The site on this cupin domain-containing protein from Vibrio parahaemolyticus poses a mixed chemical problem. Aromatic rings, prolines and a methionine lie among glutamates and exposed backbone, so a binder has to cover greasy surface without stranding the polar groups beside it.

Target sequence: MLNMDFSQRVVIETGSQNWVASPSQGVWRKPLEREAKESGHVTSVVKYEAGSRFSPHFHPYGEEIFVLSGEFRDELGIYPTHTWLRSPHMSEHFPFVEEETVIWVKTGHFRSEVEWKCETLRT

Starting nanobody (VHH): QVQLQESGGGLVQAGGSLRLSCAASGNTFNIGTMGWYRQAPGKEREFVAGIMGDNTQYADSVKGRFTISRDNAKNTVYLQMNSLKPEDTAVYYCAAHDRRVNLAYWGQGTQVTVSS

Structure prediction before any mutation:
């Protein structure tokens, strides 16, 4: 677990953190929050080396991304620097980048009753 | 529009098995990931299992006991639940993701009750 006591204030200057290699080639992370090793709530800064592509994957509890630099892409669109995007529960996407891209990402956090009901009511 | 219809819920003794089904109907061409969530009384809805093509994910609490599978021709996802525990008692909801519009669809739920 990393920084998962939400009663505590946390301040991290990410510029001073080291990049940690991801299992995916060409992907580097600065962990900010992590509930469990392979699942649960995660917040990170992520760097994609130029030309990186991910295998398709899905997010059981949704995903929230802010593009800090570069240009993030998936099968639905192109997201330049300073774009915020949010994807719902079960969302899948096929991310890739052409130039080096840095994002802030949060996954596994949409768990409140309001968040579930809003998706149901949209039909 | 897409509709999801769950079936296969019911009452079962601990150690038993159930198989849930969820059929998607309507404009299903762009449905990608499908899966199951559950909600016990007084608890938050939680992810159980999901399938995207051949890629599967499971909640830690069900790994080794539950198996998700899918029949793409029928747009139907299945959840085989073995070695059931009272803690598995919940309403089970089917979910599906529409890739074109980036929307999640939800079923109405089916009750699973595991007696000790």

All structures and binding outcomes here are computed predictions, not measurements. Numbering runs sequentially along each chain and follows no antibody scheme.

At the start, the binder's CDR loops gather around the target's Phe58, Met90 and Glu92, while its framework meets target residues including Pro60, Tyr61 and Trp116. Each round makes two changes to the parent, meaning the best design so far.

## Round 1: T33S and H97F

Together, T33S and H97F seem to hurt predicted binding badly. In the parent, Thr33 of CDR1 rests against the target's Phe58 and Met90 and hydrogen-bonds to its Glu92. His97 of CDR3 touches target Met90 and Ser91 and bonds to the Glu92 backbone. The pair removes a methyl group and a polar ring nitrogen's bonding ability, but with no reliable pose, neither change can be singled out.

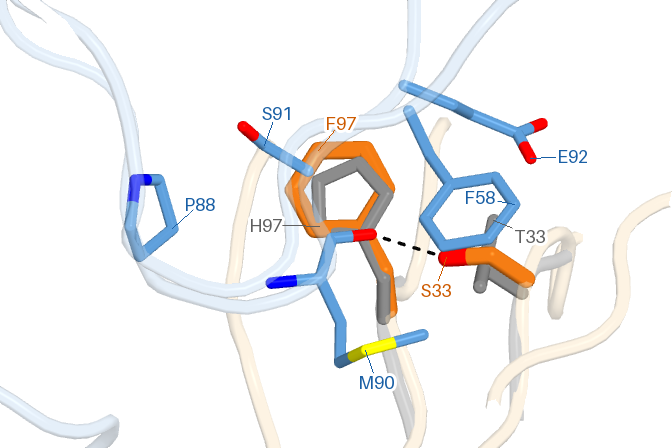
H97F and T33S near target Phe58, Pro88, Met90, Ser91 and Glu92, with old side chains gray, new ones orange and target residues blue. Each close-up shows one of several predicted models, with close polar atoms joined by dashes; some don't hold up in repeat predictions, and the text doesn't count them.

## Round 2: G32Y and G35Q

There is reason to expect that G32Y with G35Q makes binding much weaker. These CDR1 glycines only graze the target, Gly32 at its Glu92 and Gly35 at its Met90. The variant cannot be placed with confidence. Larger residues may crowd the interface or disturb a backbone shape that glycine allows.

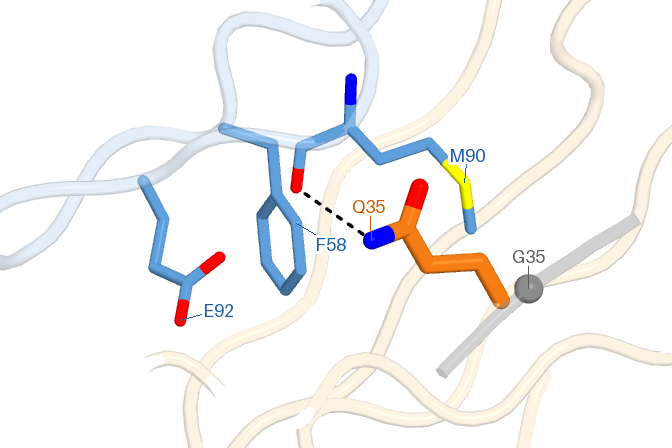
G35Q with target Phe58, Met90 and Glu92.

## Round 3: G50D and I51L

In this binder, G50D with I51L sharply reduces predicted binding. Both CDR2 positions lie just within reach of the target's Phe58 in the parent, and no dependable complex emerges for the variant. Burying a carboxylate beside that ring would plausibly be costly, though the leucine's different branching could also contribute.

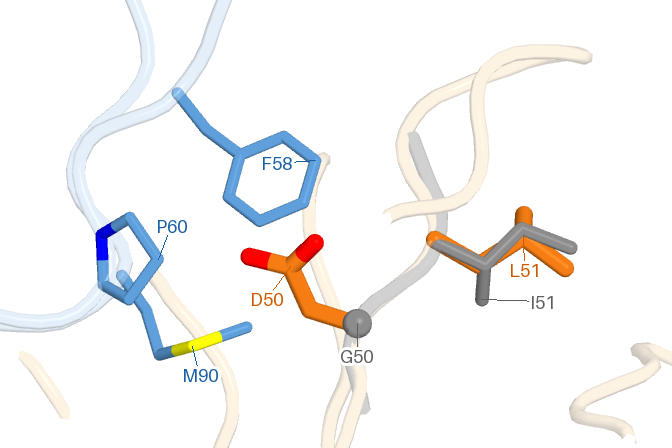
G50D and I51L overlaid on the parent's pose, with target Phe58, Pro60 and Met90.

## Round 4: G50S and Y105F

As far as modelled binding goes, G50S with Y105F is strongly detrimental. Binder Gly50 skims the target's Phe58 and Met90, whereas Tyr105 in CDR3 has no consistent partner. The variant's pose is uncertain. Even serine may fit poorly at position 50, but an indirect effect of losing the tyrosine hydroxyl cannot be excluded.

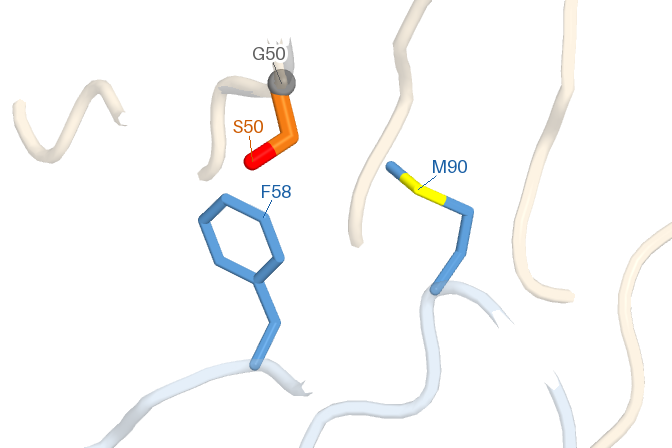
G50S overlaid on the parent's pose, with target Phe58 and Met90.

## Round 5: G35L and Q57L

G35L with Q57L probably impairs binding severely, according to the prediction. The parent's Gln57, in CDR2, lies against target Phe58 and Pro60 and hydrogen-bonds to the Phe58 backbone. A leucine side chain cannot make that bond, and the other leucine adds bulk near target Met90. No trustworthy pose is available to separate these effects.

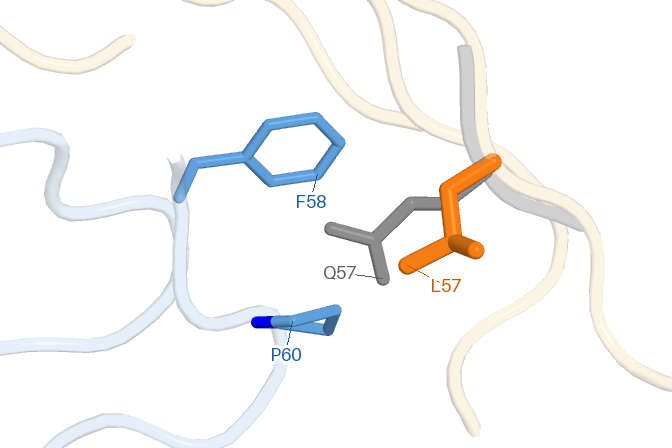
Q57L overlaid on the parent's pose, with target Phe58 and Pro60.

## Round 6: Q57I and A104V

Q57I and A104V together seem to do great harm to predicted binding. Isoleucine removes the binder amide that bonds to target Phe58, while valine enlarges a CDR3 alanine already touching target Pro88. Both new residues branch close to the backbone and may be awkward to accommodate, although the variant yields no clear pose to check.

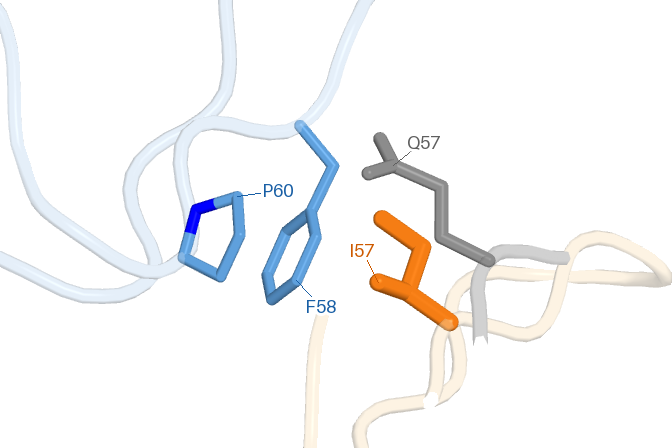
Q57I with target Phe58 and Pro60.

## Round 7: T33F and N102Y

Much weaker binding is to be expected from T33F with N102Y. In the parent, Thr33 bonds to target Glu92, and Asn102 of CDR3 touches target Leu76 and bonds to target Ser87. The variant finds no convincing placement, perhaps because large rings do not fit where these compact polar groups sit.

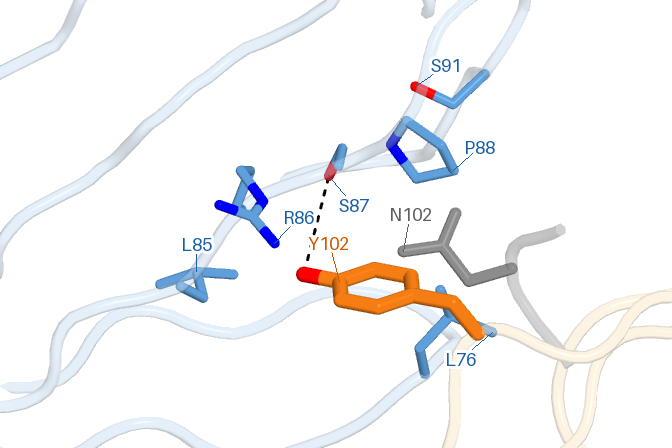
N102Y with target Leu76, Ser87, Pro88 and their neighbours.

## Round 8: N102G and A104R

In this binder, N102G with A104R greatly reduces computed binding. Glycine removes the side chain that meets target Leu76 and Ser87, and arginine puts a long, charged group where a methyl meets target Pro88. Either could be damaging, but the pose is too uncertain to say.

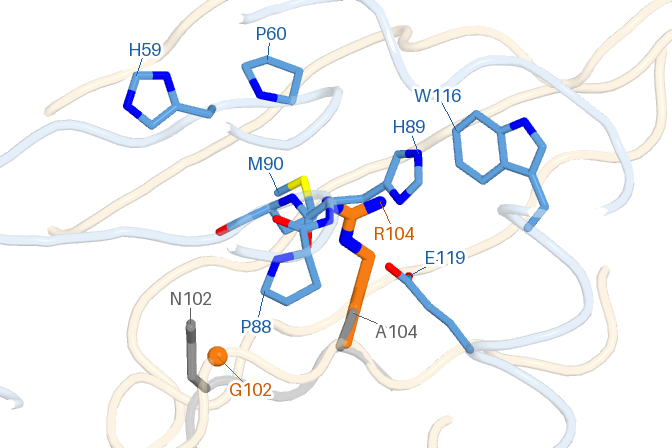
A104R and N102G overlaid on the parent's pose, with target residues including Pro88, His89, Trp116 and Glu119.

## Round 9: G50A and Y105R

For predicted binding, G50A with Y105R is detrimental. The binder's new Ala50 presses on target Phe58 and its Ala95 gains contact with target Met90, while its Arg105, like the tyrosine, has no stable partner.

Elsewhere, binder Gln57 and Asn102 lose their hydrogen bonds to target Phe58 and Ser87, and binder Arg99 no longer lies snugly against target Glu92. The added methyl may shift the interface, buying local contact at its neighbours' expense. The starting design remains the parent.

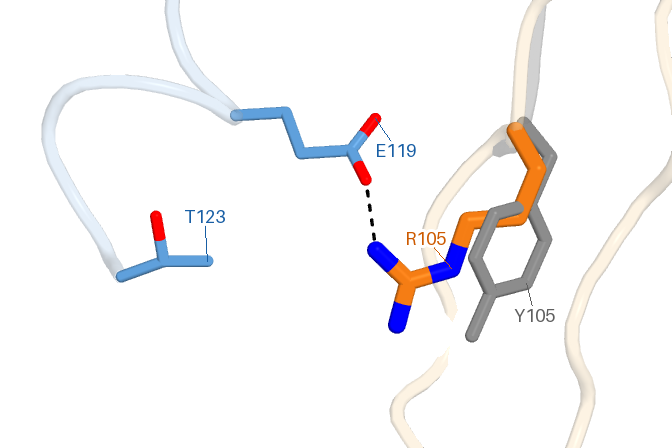
Y105R with target Glu119 and Thr123.

## Round 10: H97F and N102Q

H97F with N102Q probably improves binding, the prediction suggests, and both changes are carried forward. Binder Phe97 keeps the contacts with target Met90 and Ser91, and leans on target Glu92 where histidine bonded to its backbone. Binder Gln102 still touches target Leu76 but gives up the bond to Ser87, and framework Trp106 loses contact with target His89.

A nonpolar ring may suit the surface around target Met90 well enough to outweigh the lost hydrogen bonds, though the credit belongs to the pair. H97F is evidently tolerable here, which casts suspicion in round 1 on T33S or on that combination.

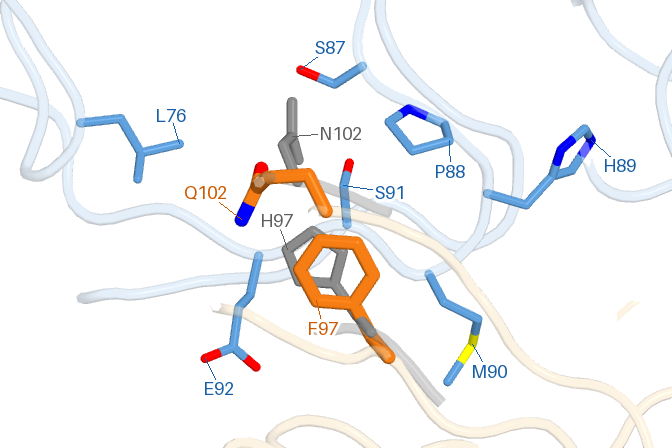
H97F and N102Q with target Leu76 and the stretch from Ser87 to Glu92.

## Round 11: G50E and R99A

G50E with R99A seems to hurt modelled binding badly relative to the new parent. Glutamate brings bulk and charge close to target Phe58, while alanine removes the salt bridge between CDR3 Arg99 and target Glu92. Both are plausible liabilities, and no reliable pose tells them apart.

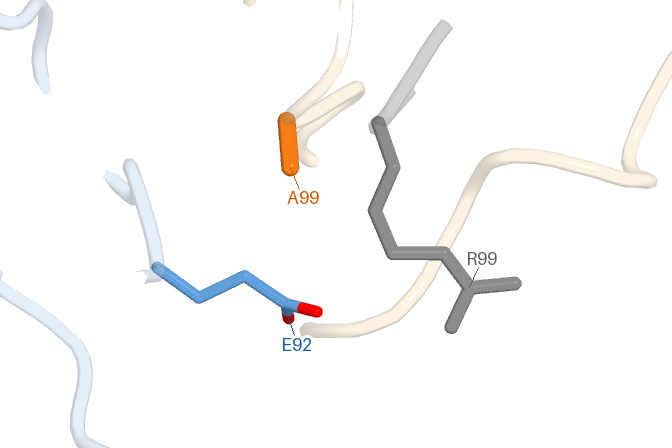
R99A overlaid on the parent's pose, with target Glu92.

## Round 12: Q57M and L103R

There is reason to expect that Q57M with L103R makes binding stronger, and this variant becomes the parent. Binder Met57 stays against target Phe58 and Pro60 and also reaches Glu38. In CDR3, Arg103 meets target Leu121, where leucine had no lasting contact. The hydrogen bonds from binder Gln57 and Asn55 to the target backbone at Phe58 and Pro56 are lost.

Both new side chains are long and flexible, so added reach may explain the gain. The glutamine's bond appears dispensable, which suggests that rounds 5 and 6 suffer from branching at position 57 or from their companion changes.

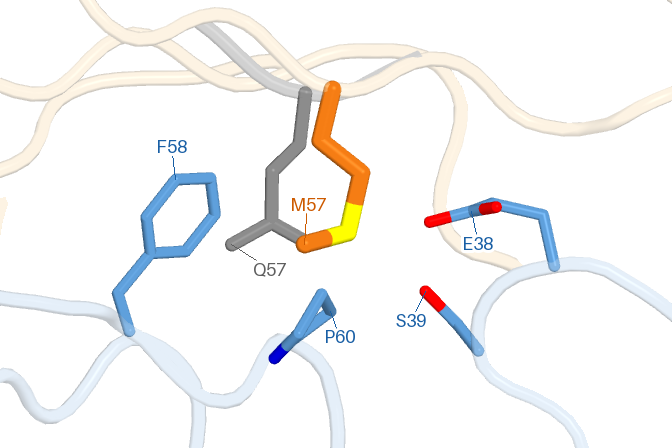
Q57M with target Glu38, Ser39, Phe58 and Pro60.

## Round 13: G50A and F97Y

In this binder, G50A with F97Y reduces predicted binding by a wide margin. Binder Ala50 now contacts target Phe58 and Met90, but binder Phe47 loses Phe58 and binder Met57 loses target Glu38. The new Tyr97 keeps target Met90, Ser91 and Glu92 but lacks the contact with Pro88 that Phe97 makes in the current parent.

As in round 9, alanine at position 50 gains contact while others lose it, consistent with a methyl acting as a wedge. The tyrosine hydroxyl may add its own penalty.

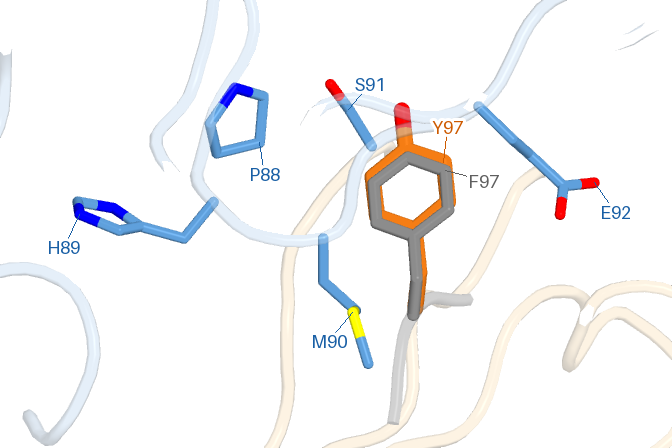
F97Y with target Pro88, His89, Met90, Ser91 and Glu92.

## Round 14: G32I and R99H

As far as computed binding goes, G32I with R99H is highly detrimental. Both binder positions face target Glu92. Histidine is shorter than arginine and mostly uncharged at neutral pH, so it is unlikely to preserve the salt bridge, and isoleucine may crowd CDR1. Without a settled pose, both explanations remain inferences.

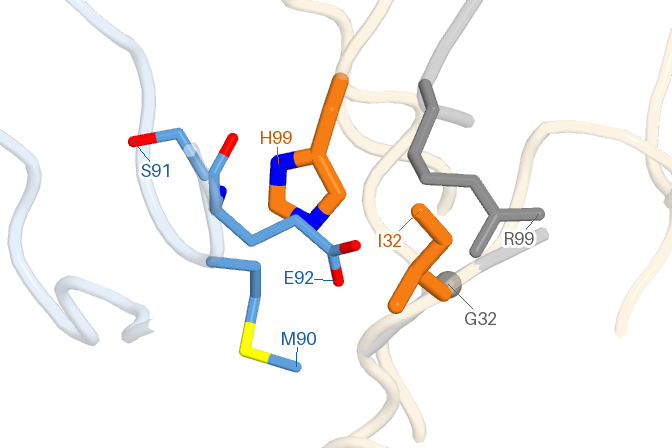
R99H and G32I overlaid on the parent's pose, with target Met90, Ser91 and Glu92.

## Round 15: T33S and M52L

T33S with M52L probably impairs binding, as modelled. Binder Ser33 still touches target Phe58, but trades threonine's nonpolar contact with Met90 and its bonds to Glu92 for a bond to the Met90 backbone. In CDR2, Leu52 keeps target Phe58 and Glu92 but misses Pro56 and His57, which methionine reaches. Binder Asp60 and Ala95 also lose their packing against target Glu38 and Met90, respectively. The smaller or shorter side chains appear to leave the centre of the site underfilled.

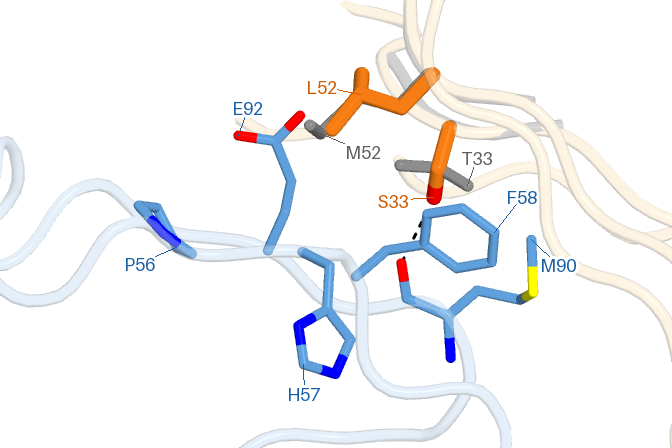
M52L and T33S with target Pro56, His57, Phe58, Met90 and Glu92.

## Round 16: F97L and R103K

F97L with R103K seems to hurt predicted binding severely. The parent's Phe97 spans target Pro88, Met90, Ser91 and Glu92, and its Arg103 touches target Leu121. The changes preserve hydrophobicity and charge, yet no credible pose results. Shape may therefore matter, since leucine lacks the flat ring and lysine the broad guanidinium group.

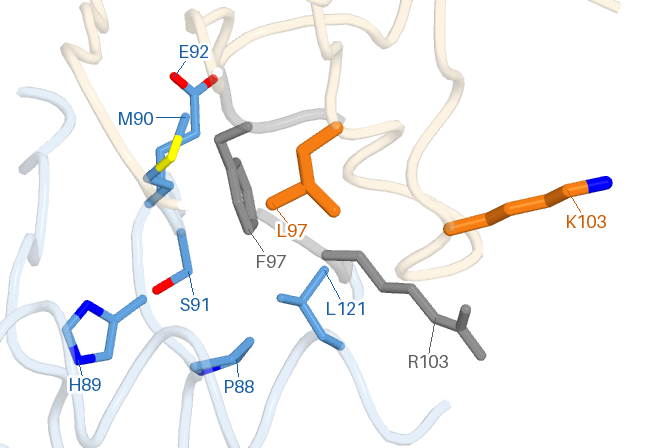
F97L and R103K with target Pro88 through Glu92 and Leu121.

## The resulting design and what the site asks for

The best design is the one from round 12, carrying Q57M, H97F, N102Q and L103R. Its predicted binding is far better than that of the starting nanobody, and confidence in its modelled interface is moderate.

Final sequence: QVQLQESGGGLVQAGGSLRLSCAASGNTFNIGTMGWYRQAPGKEREFVAGIMGDNTMYADSVKGRFTISRDNAKNTVYLQMNSLKPEDTAVYYCAAFDRRVQRAYWGQGTQVTVSS

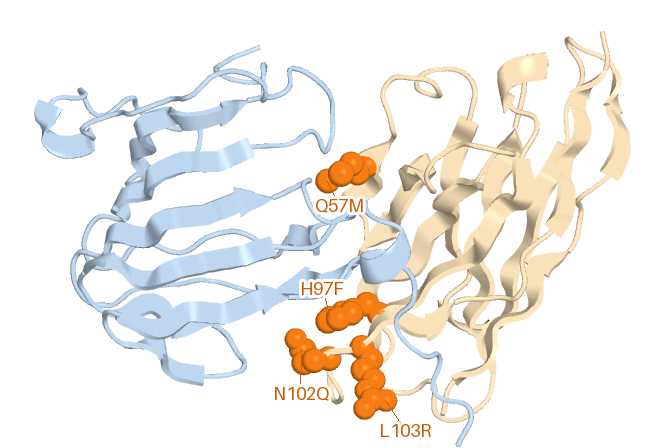
The whole final complex, with the target pale blue, the binder pale orange and the side chains that differ from the start as orange spheres.

The predictions favor a binder that covers the target's Phe58, Pro60 and Met90 with nonpolar surface while giving its Glu92 polar partners. On the binder, that means flexible methionines at 52 and 57, phenylalanine at 97, Thr33 for both packing and hydrogen bonding, and Arg99 for the salt bridge. Its longer polar residues Gln102 and Arg103 reach target Leu76 and Leu121. Because the changes come in pairs, each individual preference is an inference.

The framework also carries the interface, although no round varies it. Binder Tyr37 and Phe47 engage target Pro60, binder Arg45 and Trp106 lie against target Trp116, and binder Lys63 forms a salt bridge with target Glu38, which also sits near the like charge of binder Asp60.

The predictions also favor keeping glycine at binder positions 32, 35 and 50, since every variant that replaces one fares worse, even with alanine at 50. They argue against resizing Thr33, removing the charge of Arg99 or enlarging Ala104. Giving up a hydrogen bond is acceptable where a side chain extends the packing, but filling the small spaces beside the target's Phe58 and Met90 is best avoided.